Substitutions in a minibinder against a Rossellomorea DUF1033 family protein

The target was a DUF1033 family protein from Rossellomorea.

Target sequence: MEKRWRVVSTKSDAEPWWFFDGWEKDIMEEWTFKDKHDAIEKYIKDIQSFQEKFPHKKMKKYHSIAFWDKREVAFCEACDDDLQVYHGLILFEDDKPMVIIDDSETAYKIDESMKTNR

Starting binder sequence: GYLKLAFPKKARMFHLFILEKDNLYIIRISRKQAKKLIASGIGANIEKIKKLLPDARYLKIPKEDFDPEDYKDFSDVVEFEGGVDPEELLELLR

In silico complex, binder last:
Amino acid sequence: MEKRWRVVSTKSDAEPWWFFDGWEKDIMEEWTFKDKHDAIEKYIKDIQSFQEKFPHKKMKKYHSIAFWDKREVAFCEACDDDLQVYHGLILFEDDKPMVIIDDSETAYKIDESMKTNR
Amino acid sequence: GYLKLAFPKKARMFHLFILEKDNLYIIRISRKQAKKLIASGIGANIEKIKKLLPDARYLKIPKEDFDPEDYKDFSDVVEFEGGVDPEELLELLR
Repeated sequence: MEKRWRVVSTKSDAEPWWFFDGWEKDIMEEWTFKDKHDAIEKYIKDIQSFQEKFPHKKMKKYHSIAFWDKREVAFCEACDDDLQVYHGLILFEDDKPMVIIDDSETAYKIDESMKTNR
Repeated sequence: GYLKLAFPKKARMFHLFILEKDNLYIIRISRKQAKKLIASGIGANIEKIKKLLPDARYLKIPKEDFDPEDYKDFSDVVEFEGGVDPEELLELLR
């Protein structure tokens, strides 16, 4: 089978990079590409779109980003507290988060997209 | 064995790291859930913890796949030591 790349968005009470059991139930959208560069371009486009919606963000290892608004919470009865809702973006190579550390061009493009203050 | 728990003072959620049969388990718990776990006296037994805290978030990582660099952004780095001293843990949760 040929390699595939995926851009996945999530909505969860946990940051996307944890991949807690059952995280797949939190997937909102999933896009699959046969071309690595098409996936990266979609990922960057979604970063820009999410920055227009959510004032807070944090990134882990380039392949996972959490976006949030402090006002968007979900009550957790077991916690007796509200949990922060996170909107996640994840870039996959096949079934694993894409390893980007040795791809300086892609890392730079992602870093630049994260610096936008709109 | 038991892991040393890390409870960042400003965090509302805590991560419990347990090594069992060559797998690292990460369990995200609230302060309320942590107090319940301490009161139960349950040690590093993932199945008993899951029964006590069915709503907690769980992750299983084979030990060979664990990379400490993935977790360095937390204010307290989790070290893999045996045992949790219940009295010391209760002090941290005050």

All structures and binding effects described here were predicted by computation, and none was measured.

1. The first variant carried R57K. In the starting design, the initial baseline, this loop arginine hydrogen-bonded to target S12, formed salt bridges with D13 and D26, and lay against F20. Predicted binding after the substitution was essentially unchanged, and the baseline stood. Lysine kept only the D13 and F20 contacts, and binder K32 left target D80. A long, positive side chain apparently sufficed here.

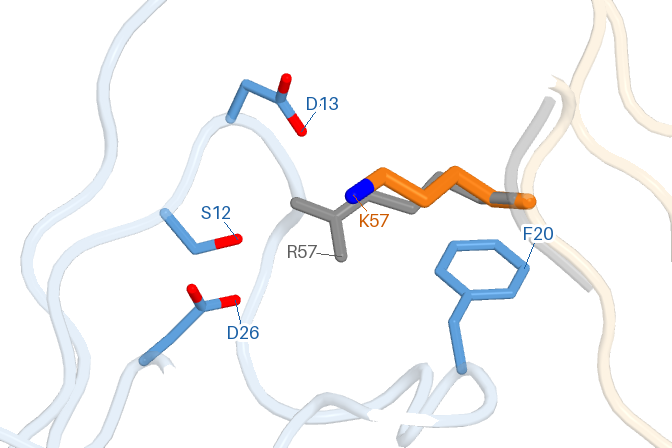
R57K beside target S12, D13, F20 and D26, with the old side chain in gray, the new one in orange and target residues in blue. In every panel, a dashed line is a polar contact in that particular model; the description keeps to bonds found in a majority of the models.

2. K35E reversed a charge in the binder's first helix, at a residue with no stable target contact. It amounted to a downgrade in predicted binding and was dropped. Glutamate made no lasting contact either, so direct interactions did not explain the result, although longer-range repulsion from the acidic target was possible.

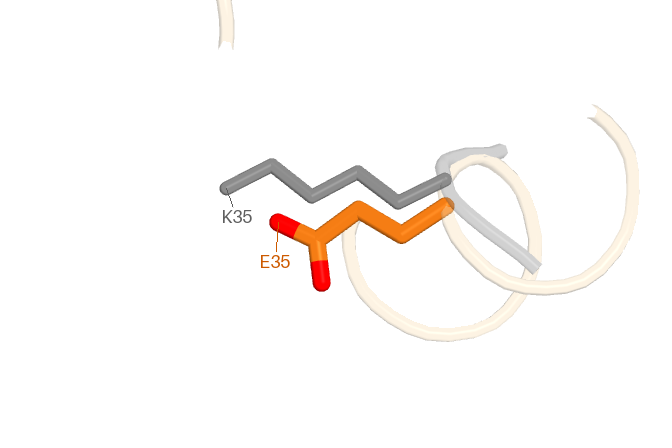
K35E, with no target residue near enough to be drawn.

3. K32G removed a side chain in the same helix that rested on target C79 and D80. The substitution was a loss for predicted binding. Glycine only grazed C79. Binder Q33 moved against C79, R28 traded its salt bridge with target D13 for one with E15, and R12 lost its bridge to target D81. Reduced packing and glycine's tendency to loosen helices may both have contributed.

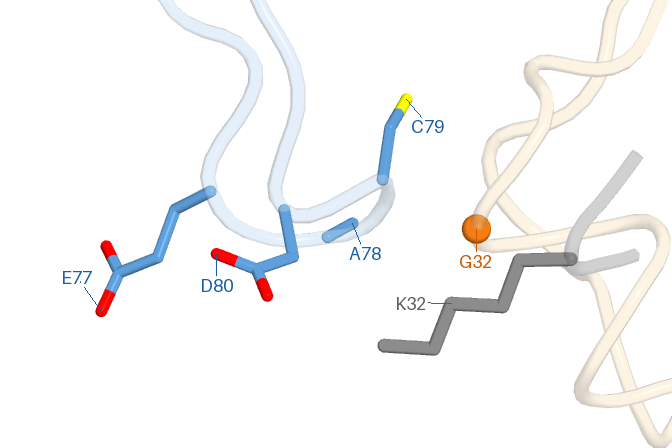
K32G beside target E77, A78, C79 and D80.

4. Y58K altered the binder's fourth strand, where tyrosine shared a backbone hydrogen bond with target D21. Modelled binding improved, and this variant became the baseline. The backbone bond persisted, while binder D70 gained a salt bridge with target K60 and binder I26 left target W18. A positive charge may have suited the acidic surroundings of D21, though the lysine formed no salt bridge itself.

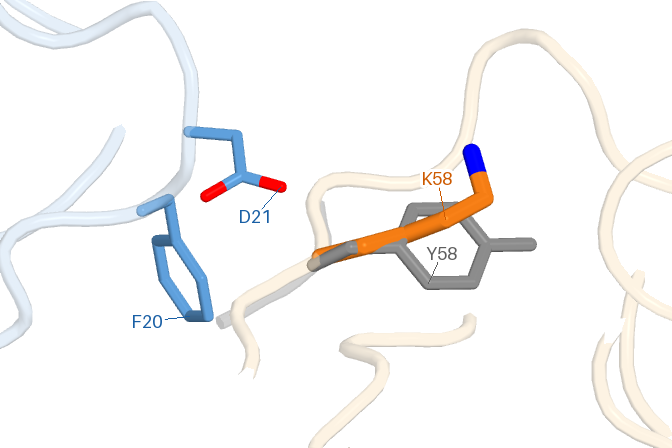
Y58K beside target F20 and D21.

5. D55N neutralized a loop aspartate that sat against target A78. It could be regarded as neutral for predicted binding and was not retained. Asparagine only brushed A78, and the bridge from binder D70 to target K60 disappeared. The charge thus seemed dispensable when size and polarity were preserved.

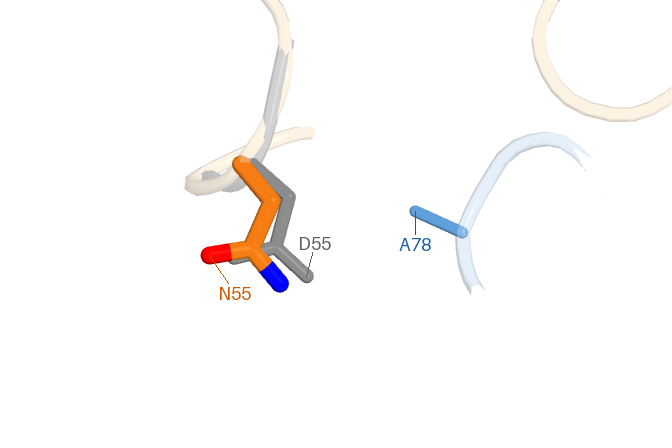
D55N beside target A78.

6. P8D replaced a proline in the binder's first strand that had no persistent target contact. It was a gain for predicted binding and joined Y58K in the baseline. The aspartate lay near target E15, a pairing of like charges that could not account for the improvement. Removing proline may instead have favored the strand by restoring a backbone hydrogen-bond donor.

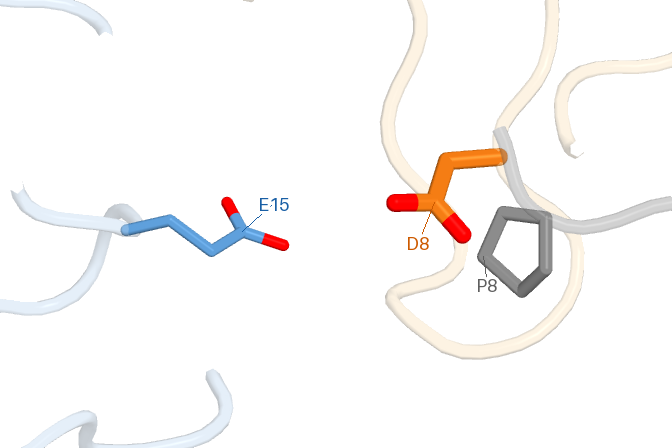
P8D beside target E15.

7. R28K changed a residue in the binder's third strand that, in this baseline, lay against target A14 and F20 and formed a salt bridge with E15. Predicted binding fell sharply. Lysine kept F20 and hydrogen-bonded to the backbone of target D13, but lost A14 and E15. Binder R57 also settled against D13, and K32 left target C79. Charge alone seemed insufficient, suggesting a need for arginine's reach and broad, flat guanidinium group.

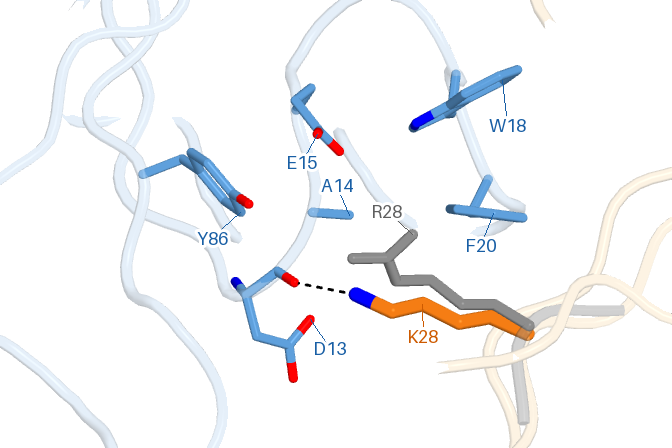
R28K among target D13, A14, E15, W18, F20 and Y86.

8. D67E lengthened a binder loop residue that formed a salt bridge with target K61. The substitution was best read as neutral for computed binding and was not adopted. Glutamate made the same bridge, probably because the flexible lysine could accommodate either acid.

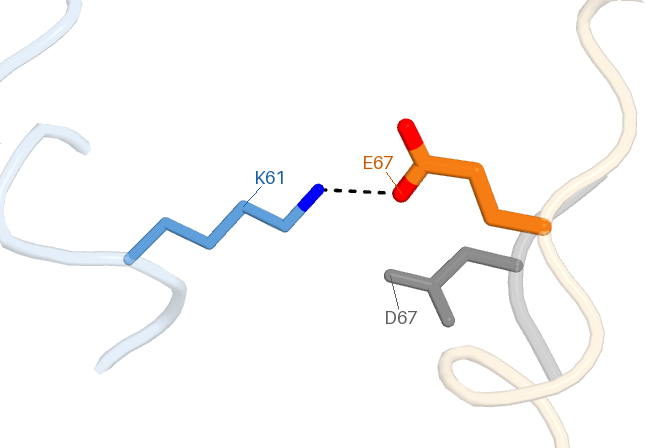
D67E beside target K61.

9. H15F, in the binder's second strand, replaced a histidine that rested on target W18. It was a setback for predicted binding. Phenylalanine touched both W18 and F20, but binder D70 lost its W18 contact and switched its salt bridge from target K60 to K61. The larger, nonpolar ring may have disturbed the arrangement around W18, outweighing the added contact.

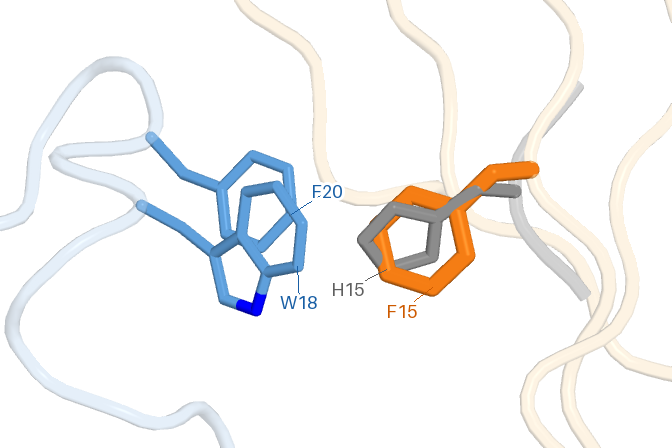
H15F beside target W18 and F20.

10. K32Q returned to the helical lysine lying against target C79 and D80. Expected binding stayed about level, and the baseline was kept. Glutamine held C79 but not D80, and binder D70 gained a bridge to target K61. Together with K32G, this suggested that a helix-compatible side chain covering C79 mattered more than positive charge.

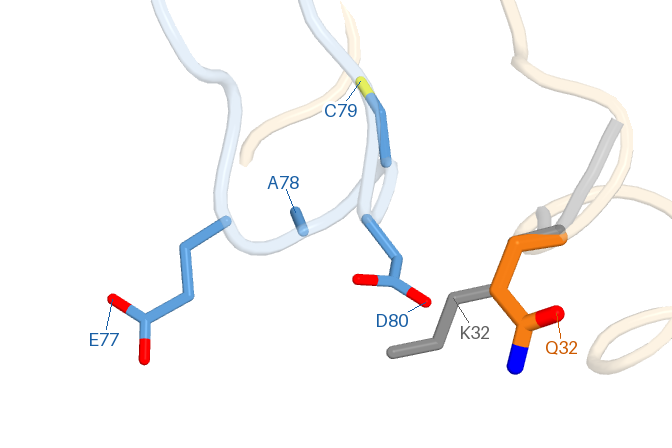
K32Q beside target E77, A78, C79 and D80.

11. F74P replaced a binder loop phenylalanine that pressed against target W18. It represented a major downgrade in predicted binding. Proline made no stable target contact. Binder D70 also left W18, gaining a backbone hydrogen bond to target K60 and a bridge to K61, while binder D73 lost its bridge to target K58. The missing aromatic ring and a constrained backbone were both plausible causes.

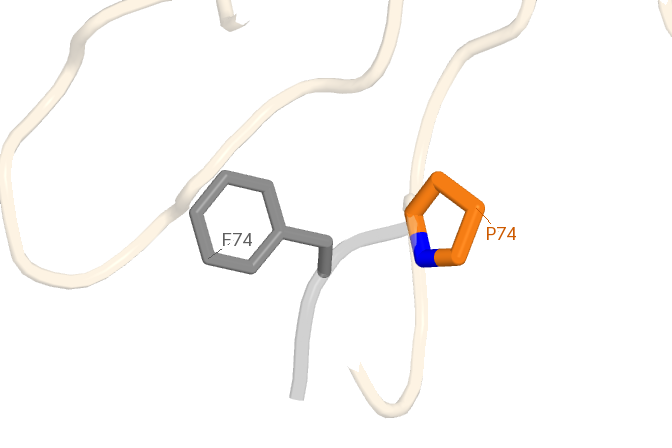
F74P, with the old binder laid onto the new pose and no target residue near enough to be drawn.

12. R57Y put an aromatic ring in place of the arginine that engaged target S12, D13, D26 and F20. It was a severe loss for predicted binding. The variant could not be placed reliably on the target, so no new contacts could be assigned. Since lysine had been tolerated, this acidic site probably required a flexible, positive side chain.

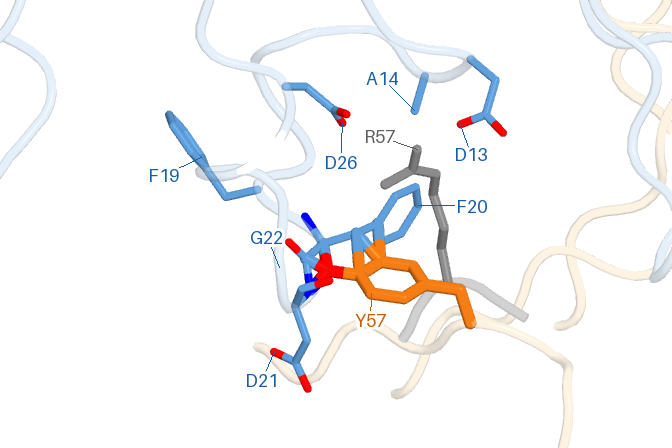
R57Y beside target D13, A14, F19, F20, D21, G22 and D26.

13. D55L made a loop position hydrophobic where aspartate, in this baseline, only skimmed target A78. Modelled binding dropped steeply. Leucine found no lasting partner, and binder R12, K32 and D70 lost their contacts with target D81, C79 and W18, respectively. Given the tolerance of asparagine, a small polar residue may have been needed to maintain the loop's shape.

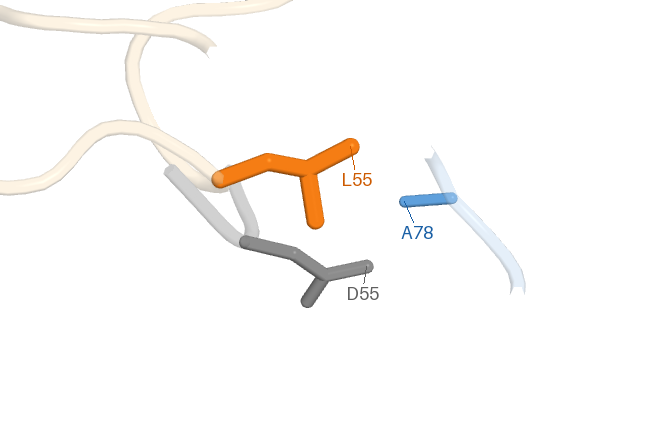
D55L beside target A78.

14. Q33E added a negative charge to the binder's first helix, where glutamine lightly touched target A78 and C79. It could be considered neutral for predicted binding and was not carried forward. Glutamate settled against A78, suggesting that this peripheral site accepted a similar shape with or without charge.

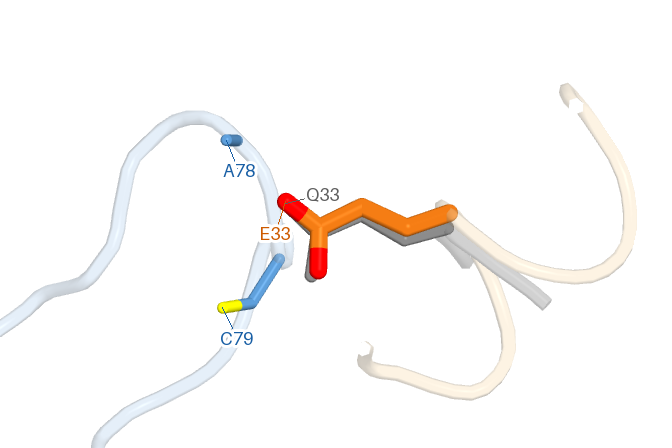
Q33E beside target A78 and C79.

15. R28I placed a branched hydrophobic residue where arginine contacted target A14, E15 and F20. It was a large loss for computed binding. Isoleucine retained only F20. Like lysine, it lacked the A14 contact and the E15 bridge, supporting the inference that arginine was valuable for combining packing with charge pairing.

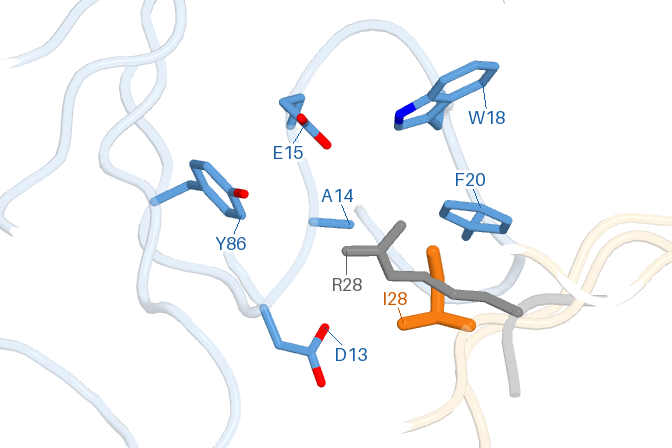
R28I among target D13, A14, E15, W18, F20 and Y86.

16. Y71P replaced a binder loop tyrosine that lay against target W18. Predicted binding was greatly reduced. Proline made a backbone hydrogen bond to target K60 but no contact with W18. Binder D70 also left W18, and R12 lost its bridge to target D81. As with F74P, the effect of removing the ring could not be separated from that of constraining the loop.

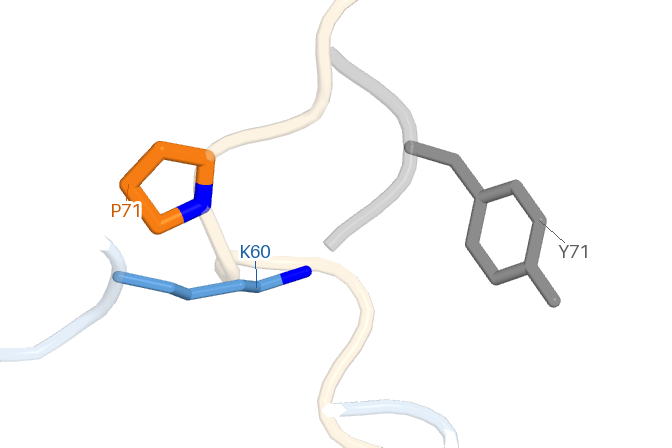
Y71P beside target K60, with the old binder laid onto the new pose.

The best design overall carried Y58K and P8D. It was predicted to bind better than the starting design, and its interface was modelled with confidence.

Final binder sequence: GYLKLAFDKKARMFHLFILEKDNLYIIRISRKQAKKLIASGIGANIEKIKKLLPDARKLKIPKEDFDPEDYKDFSDVVEFEGGVDPEELLELLR

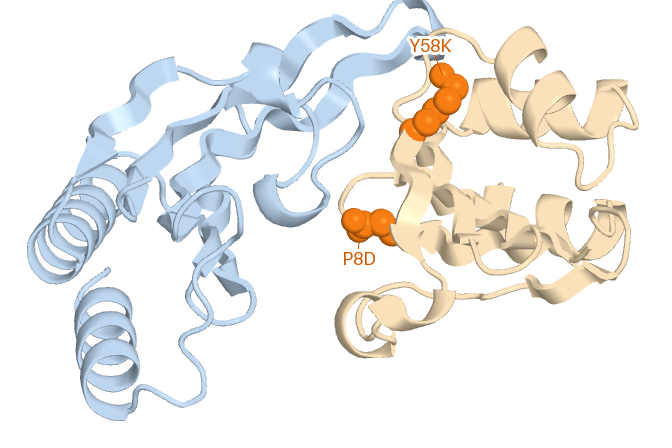
The whole final complex, with the target in pale blue, the binder in pale orange and the side chains that differ from the start as orange spheres.

Taken together, the predictions favored a binder that enclosed target W18 and F20 and met the neighboring acidic residues with positive charge. Around W18, they favored histidine over phenylalanine at binder position 15, and aromatic rings over proline at 71 and 74. Beside F20, they favored arginine at binder position 28, reaching target E15, and arginine or lysine at 57, reaching target D13. Lysine was preferred to tyrosine at binder position 58, whose backbone paired with target D21, and aspartate to proline at 8, for reasons the contacts left unclear.

Toward the edges, the predictions accepted lysine or glutamine at binder position 32 against target C79, glutamine or glutamate at 33, aspartate or asparagine at 55, and either acid at 67 opposite target K61. Binder R12, M13, S30, L59, D70 and D73 also made contacts but were never varied. The predictions argued against proline in the binder loop covering W18, lysine or isoleucine at 28, tyrosine at 57 and leucine at 55, and less strongly against glycine at 32 and glutamate at 35.